The target is a putative transcriptional regulator from Pseudomonadota.

Target sequence: MRQKKNSMILTEVELEFMSAVWQINGGTVRQVMAQLDADRDLAYTSASTILRILEQKNFLVSERSEKSFIYKPLIEKEDYQSTYLMNVSQKLFDNTPSAMVARLVDDENLTEDMLSEMRELLDRRLEKNAK

Starting minibinder sequence: GLSEEEEDEAEDEEFMSMPPEQQQGAEEFGEALLEAIESGEVSEERKRMLIAGKYSYQDLYQMYLAWQQ

Structure prediction before any mutation:
């Protein structure tokens, strides 16, 4: 049975490559490969294929520079974060952002500093809206 | 020998010279390979072989043809 994945949610390998592209704000296949984990023993053709798949999914756009391709983000990292969070909010939290925040705050791995940072973000947002 | 940059350029030129149907077949097989790796149906050793193996674009197309049978 052939089933297409949701093109708006990246697989683990696709996200690894997109993260590399976002980090350098676009580049050649070789430049993207240089941003991957040093343990990633990846052939050039394989990396190029993954980047073209991301272009097919409209996450990247390629530009031809004489003899090579340069890939640039079409979807910015922040835009992907928003899309992913909306999808999770809808599917797991009944479109209730407070429920999602409650789950994050209950994470035992959060430090007091992280919690204080989150509170400050909320306070700034509320002060801005009170204007 | 060729520099790494010249080898990269030669592989890009190979892809650009392929007929569109062959380009598409190579891309479809690459996607199927990626999905198999992500599903955990293959070992970590095999994942490295499938991703890190030295494949030309023509090799990917031939694998696509075999996969279609």
């Amino acid at each position: 049975m052939r089933q297409k994945k949701n093109s708006m949610i990246l697989t683990e390998v696709e996200l690894e490559f997109m993260s590399a592209v976002w980090q350098i704000n676009g580049g050649t296949v070789r430049q993207v490969m240089a941003q991957l984990d040093a343990d990633r023993d990846l052939a050039y053709t394989s990396a190029s294929t993954i980047l073209r798949i991301l272009e097919q999914k409209n996450f990247l756009v390629s530009e031809r520079s004489e003899k090579s391709f340069i890939y640039k983000p079409l979807i910015e990292k922040e835009d992907y974060q928003s899309t992913y969070l909306m999808n999770v909010s809808q599917k797991l939290f009944d479109n209730t952002p407070s429920a999602m925040v409650a789950r994050l705050v209950d994470d035992e791995n959060l430090t007091e500093d992280m919690l204080s940072e989150m509170r400050e973000l909320l306070d700034r947002r509320l002060e801005k809206n009170a204007k | 020998g060729l520099s790494e940059e010249e080898e990269d350029e030669a592989e890009d030129e190979e892809f650009m010279s392929m007929p569109p149907e062959q380009q598409q077949g190579a891309e479809e097989f690459g996607e199927a390979l990626l999905e198999a790796i992500e599903s955990g149906e293959v070992s970590e050793e095999r994942k490295r072989m499938l991703i890190a193996g030295k494949y030309s674009y023509q090799d990917l197309y031939q694998m696509y043809l075999a996969w279609q049978q």

Nothing here is measured: every structure and every effect on binding is a computed prediction.

The first design, D8→R/Y57→N, is predicted to bind the target less well than the parent sequence, here the starting binder. It reverses a charge in helix 1 and removes an aromatic ring from helix 4. Neither binder is placed reliably on the target, so contacts cannot explain the loss.

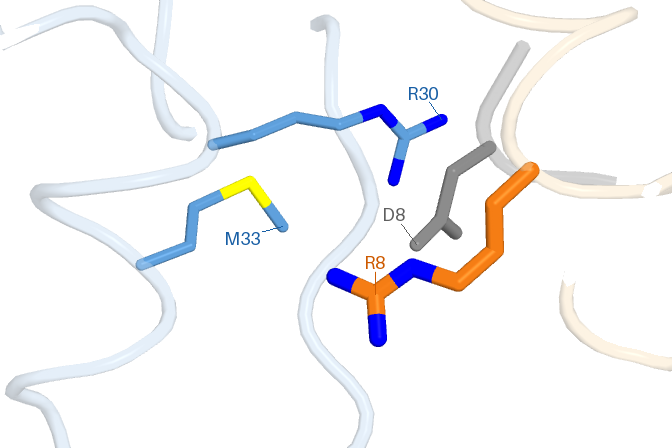
D8→R near target R30 and M33, with the old binder laid onto the new pose; the old side chain is gray, the new one orange and target residues blue. Throughout, dashed lines are the polar contacts of just the one model drawn; the discussion ignores those that don't recur across predictions.

The binder with D8→M/F15→Q is a weaker predicted hit than the parent sequence. Helix 1 gives up both an acid and an aromatic ring, and with the docking still uncertain, either could be responsible.

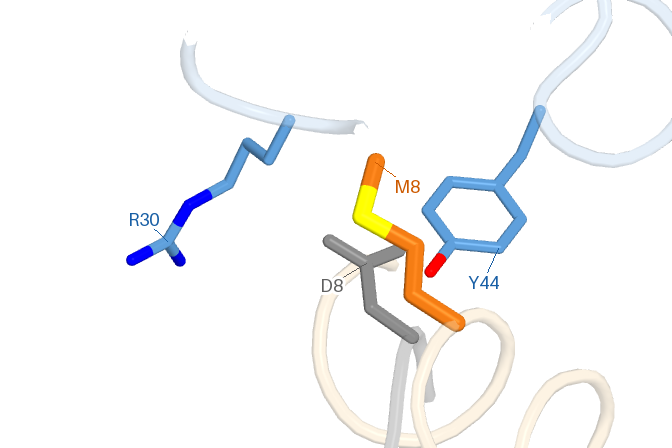
D8→M with target R30 and Y44.

As far as modelled binding goes, E31→R is neutral. Reversing this helix 2 charge does not settle the binder on the target, and the change is not kept.

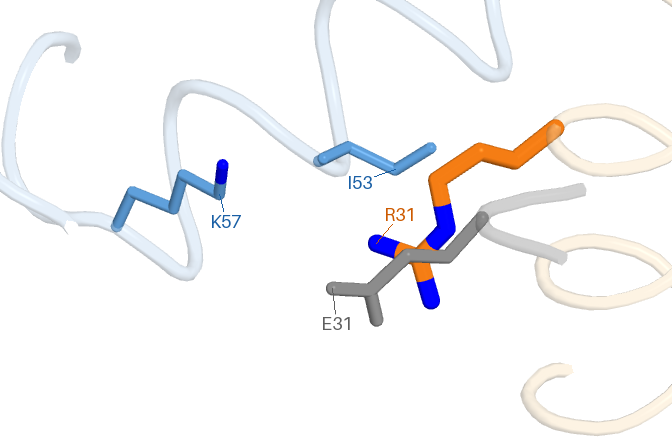
E31→R with target I53 and K57.

The D8→L/A52→L design is computed to be a weaker binder than the parent sequence. The leucines add hydrophobic surface to helices 1 and 3 without producing a well-defined complex.

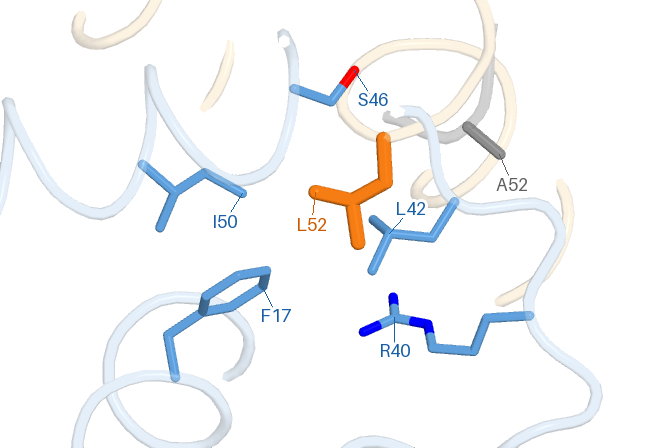
A52→L with target F17, R40, L42, S46 and I50, the old binder laid onto the new pose.

D8→E/E13→K is expected to weaken the complex. One helix 1 acid grows longer and another becomes a base. The lost negative charge may matter, but there are no dependable contacts to support that reading.

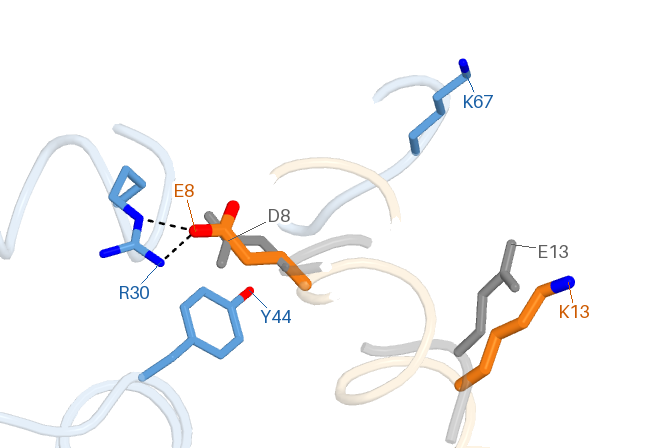
D8→E/E13→K with target R30, Y44 and K67.

Applied to the parent sequence, D12→A/K54→Q is predicted to be detrimental. It removes one charge from helix 1 and one from the loop after helix 3, and the binder's placement remains unresolved.

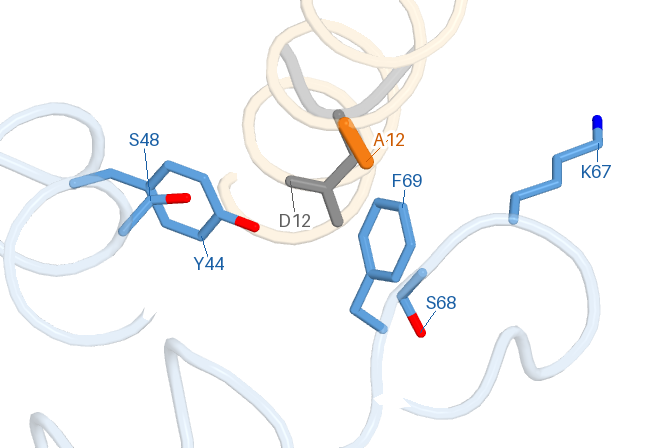
D12→A with target Y44, S48, K67, S68 and F69.

The E9→A design is modelled as about as good a binder as the parent sequence. Trimming this helix 1 acid to a methyl group leaves the docking uncertain, and E9 stays.

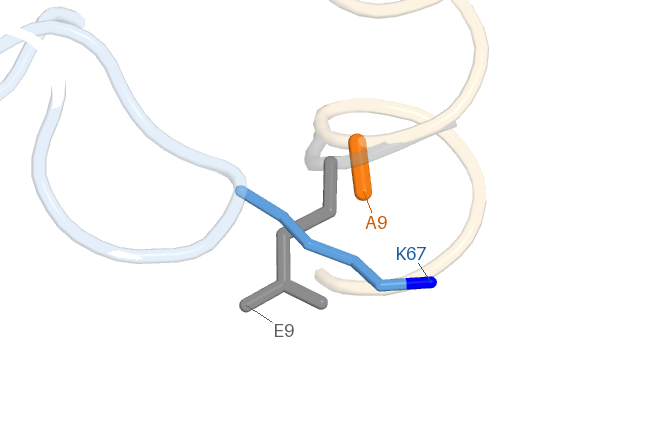
E9→A with target K67.

The binder with K54→F is predicted to be a comparable hit to the parent sequence. The loop appears to tolerate a ring in place of a charge, but no clear binding mode emerges and the change is set aside.

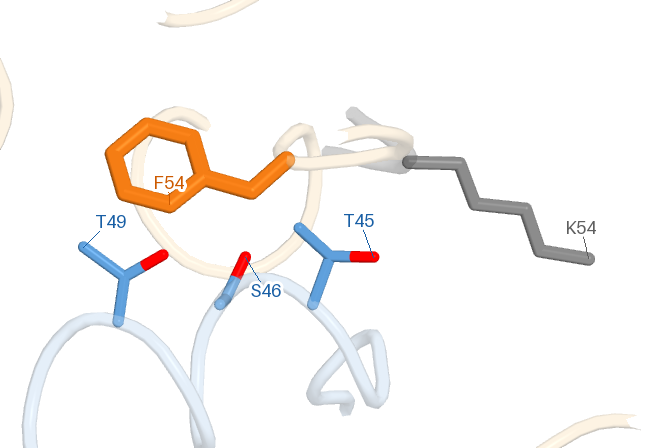
K54→F with target T45, S46 and T49, the old binder laid onto the new pose.

For predicted binding, D12→W/L34→K is detrimental. A bulky ring replaces a small acid in helix 1, and a charge replaces a hydrophobic side chain in helix 2. The complex is too uncertain to show which does the harm.

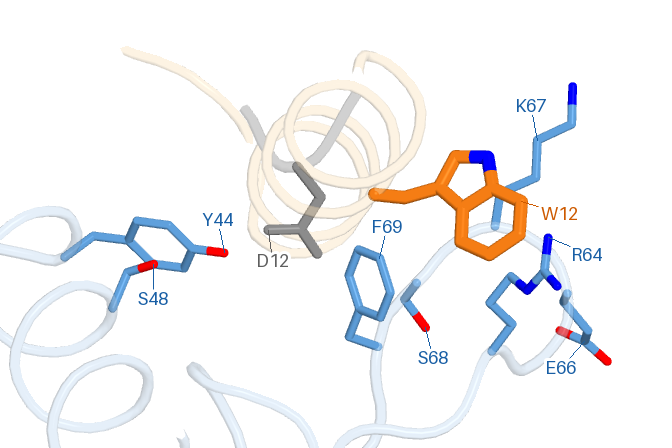
D12→W with target Y44, S48, R64 and F69 and their neighbours.

The S39→R/I51→Y design is predicted to be a stronger binder than the parent sequence, and it takes a well-defined position on the target. In helix 3, Y51 lies against target V13 and L42, while its backbone hydrogen-bonds to target S46 and to the backbone of target A43. Binder R39, in helix 2, makes no lasting contact. This suggests that the larger ring anchors the binder on a hydrophobic patch, although neither change is tested alone. Both carry forward.

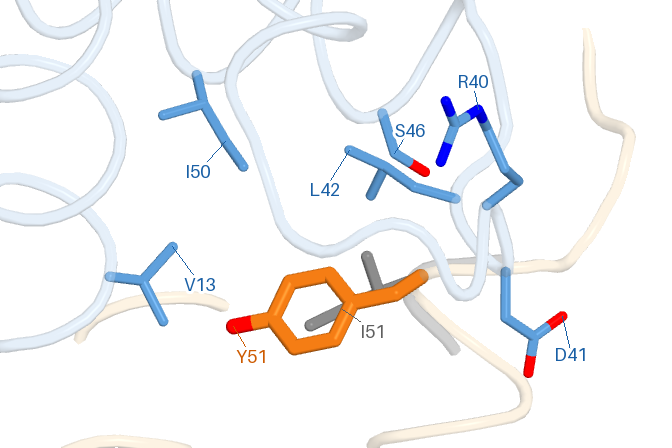
I51→Y with target V13, R40, D41, L42, S46 and I50.

L50→F is expected to strengthen the complex. This helix 3 position keeps its backbone hydrogen bond to target S46, and the ring now reaches target T49, probably filling space that leucine leaves open. Binder E35 gains a salt bridge to target K57 and binder E38 meets target V13, while binder A52 and Y55 let go of target D41 and T45, respectively. F50 joins the parent sequence.

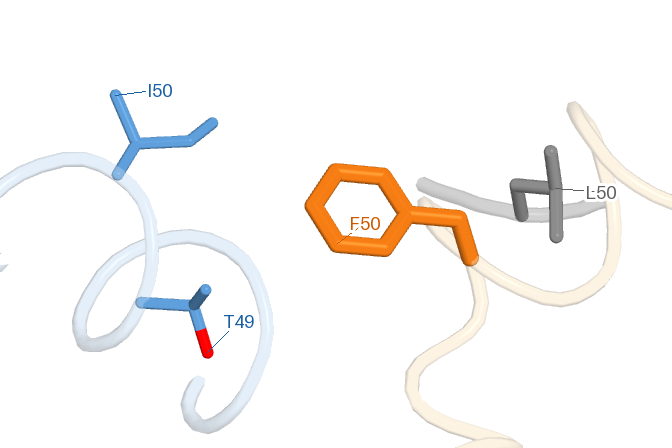
L50→F with target T49 and I50.

In this binder, G53→V/L60→N is predicted to harm binding. The backbone of loop residue G53 hydrogen-bonds to target S46, whereas valine only grazes target A43 and S46, and binder F50 loses target T49. A branched side chain may prevent a loop shape that glycine allows. Position 60, in helix 4, hardly reaches target T49 in either form, though asparagine could also unsettle that helix.

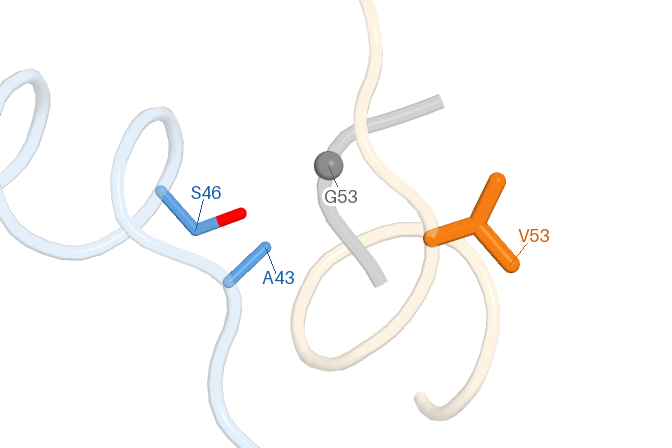
G53→V with target A43 and S46.

Against the target, the M16→E/E28→I design is modelled as a better binder than the parent sequence. In helix 1, E16 keeps methionine's contact with target F69 and adds a salt bridge to target R64. In helix 2, I28 gives up the glutamate's contact with target R2. Binder F50 gains target I50 and binder Y57 gains target T49. Against that, binder L34 leaves target I53, the bridge from binder E35 breaks, and binder E31 approaches the like charge of target E14. The benefit cannot be assigned to one change, and both are kept.

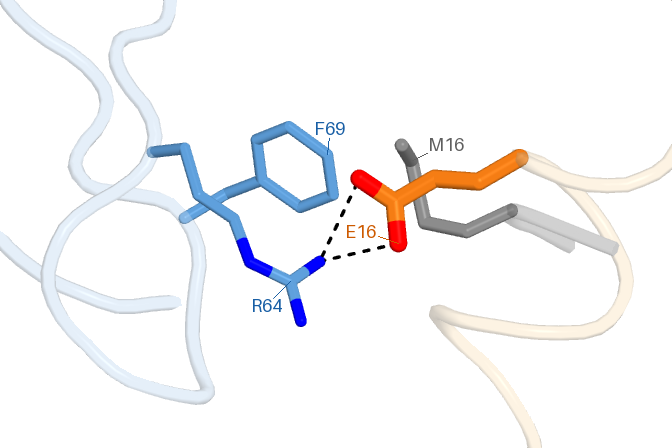
M16→E with target R64 and F69.

The binder with E16→Y is a weaker computed hit than the parent sequence. Tyrosine still touches target F69, and it both rests on and hydrogen-bonds to target R52, but position 16 loses its salt bridge to target R64. Binder E13 takes over that pairing, so charge alone is an unlikely explanation. The ring may instead shift the binder, as the lost contact between binder Y57 and target T49 suggests.

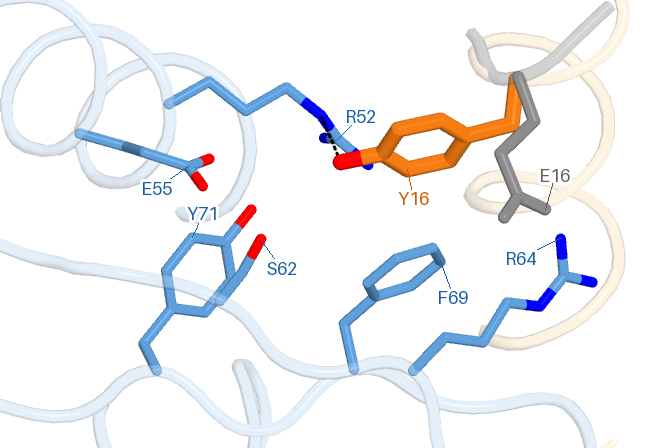
E16→Y with target R52, E55, S62, R64, F69 and Y71.

As far as predicted binding goes, E11→V is beneficial. Both side chains sit in helix 1 against target Y44 and T45, and valine gives up a hydrogen bond to T45. A compact nonpolar group plausibly suits this surface better than a charge that must shed water to lie there. Binder L34 also regains target I53, and binder Y57 settles against target S48, hydrogen-bonding to its backbone. V11 carries forward.

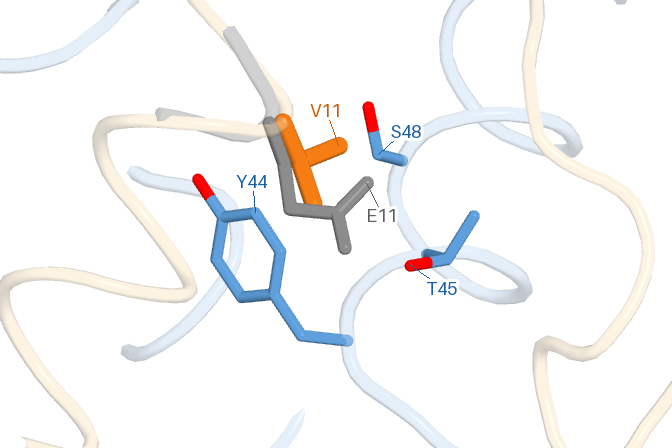
E11→V with target Y44, T45 and S48.

The E16→M design is predicted to bind much like the parent sequence. Methionine trades the salt bridge for packing along target R64 and S68 and still meets F69. Binder F15 also reaches target F69, and binder E27 pairs with target R52. The bridge therefore looks replaceable, which cautions against crediting it for the earlier gain from M16→E/E28→I. E16 stays.

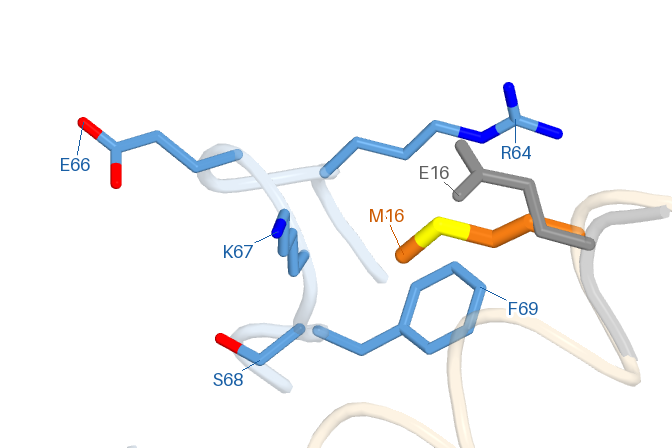
E16→M with target R64, E66, K67, S68 and F69.

D12→L/W67→Y is expected to weaken the complex. Binder D12 hydrogen-bonds to target Y44 and lies against it and F69. Leucine cannot make that bond and meets target R64, S68 and F69 instead, while binder V11 loses target T45. In helix 4, W67 covers target M1 and R2, whereas the smaller tyrosine holds no consistent contact. Either loss could account for the result.

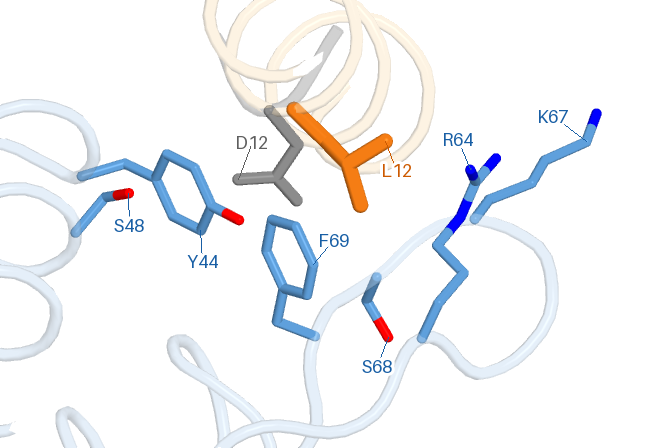
D12→L with target Y44, S48, R64, K67, S68 and F69.

Applied to the parent sequence, Y51→M/G53→S is predicted to be severely detrimental. Methionine retains tyrosine's backbone hydrogen bonds and its contact with target L42, and adds target I50. Serine loses glycine's backbone bond to target S46 and only brushes A43. Some contacts form elsewhere, but binder V11, E31 and L34 lose their packing against target T45, K57 and I53, respectively. Both designs that replace G53 lose its bond and fare worse, which points to the glycine, though the missing ring may add to this larger drop.

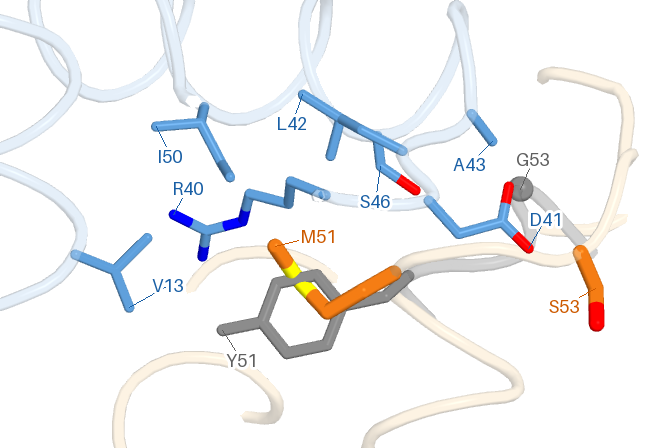
Y51→M/G53→S with target V13, L42, A43, S46 and I50 and their neighbours.

The best design combines E11→V/M16→E/E28→I/S39→R/L50→F/I51→Y. It is predicted to bind far better than the start, with a confidently modelled interface.

Final sequence: GLSEEEEDEAVDEEFESMPPEQQQGAEIFGEALLEAIERGEVSEERKRMFYAGKYSYQDLYQMYLAWQQ

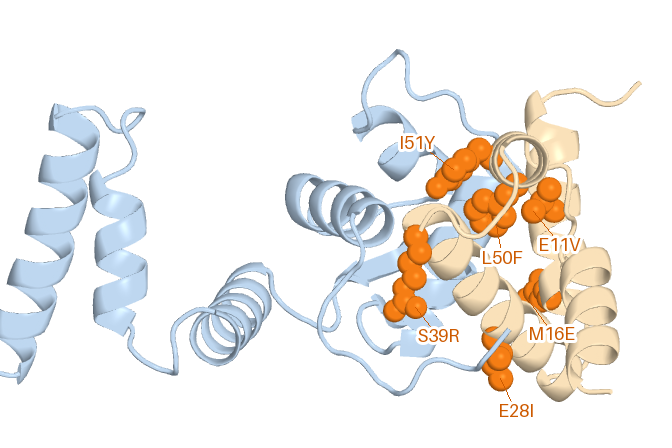
The whole final complex, with the target pale blue, the binder pale orange and side chains that differ from the start as orange spheres.

The predictions favor a binder that holds target S46 through the backbone of positions 50, 51 and 53, with aromatic side chains at 50 and 51 covering target T49, I50 and L42, and glycine at 53. Along helix 1, they favor a small hydrophobic residue at 11 against target Y44 and T45, surrounded by acids. Binder E4 and D8 pair with target R30, and binder D12 hydrogen-bonds to target Y44. Position 16 accepts a flexible glutamate or methionine beside target R64 and F69.

Elsewhere in the modelled interface, binder E31 pairs with target K57, binder L34 covers target V13 and I53, and binder E38 hydrogen-bonds to target T11 and the adjoining backbone. In helix 4, the aromatic Y57 meets target S48, T49 and R52, and W67 meets target M1 and R2.

The predictions argue against tyrosine at binder position 16. They also discourage replacing binder G53, D8 or D12, though that evidence comes entirely from paired changes.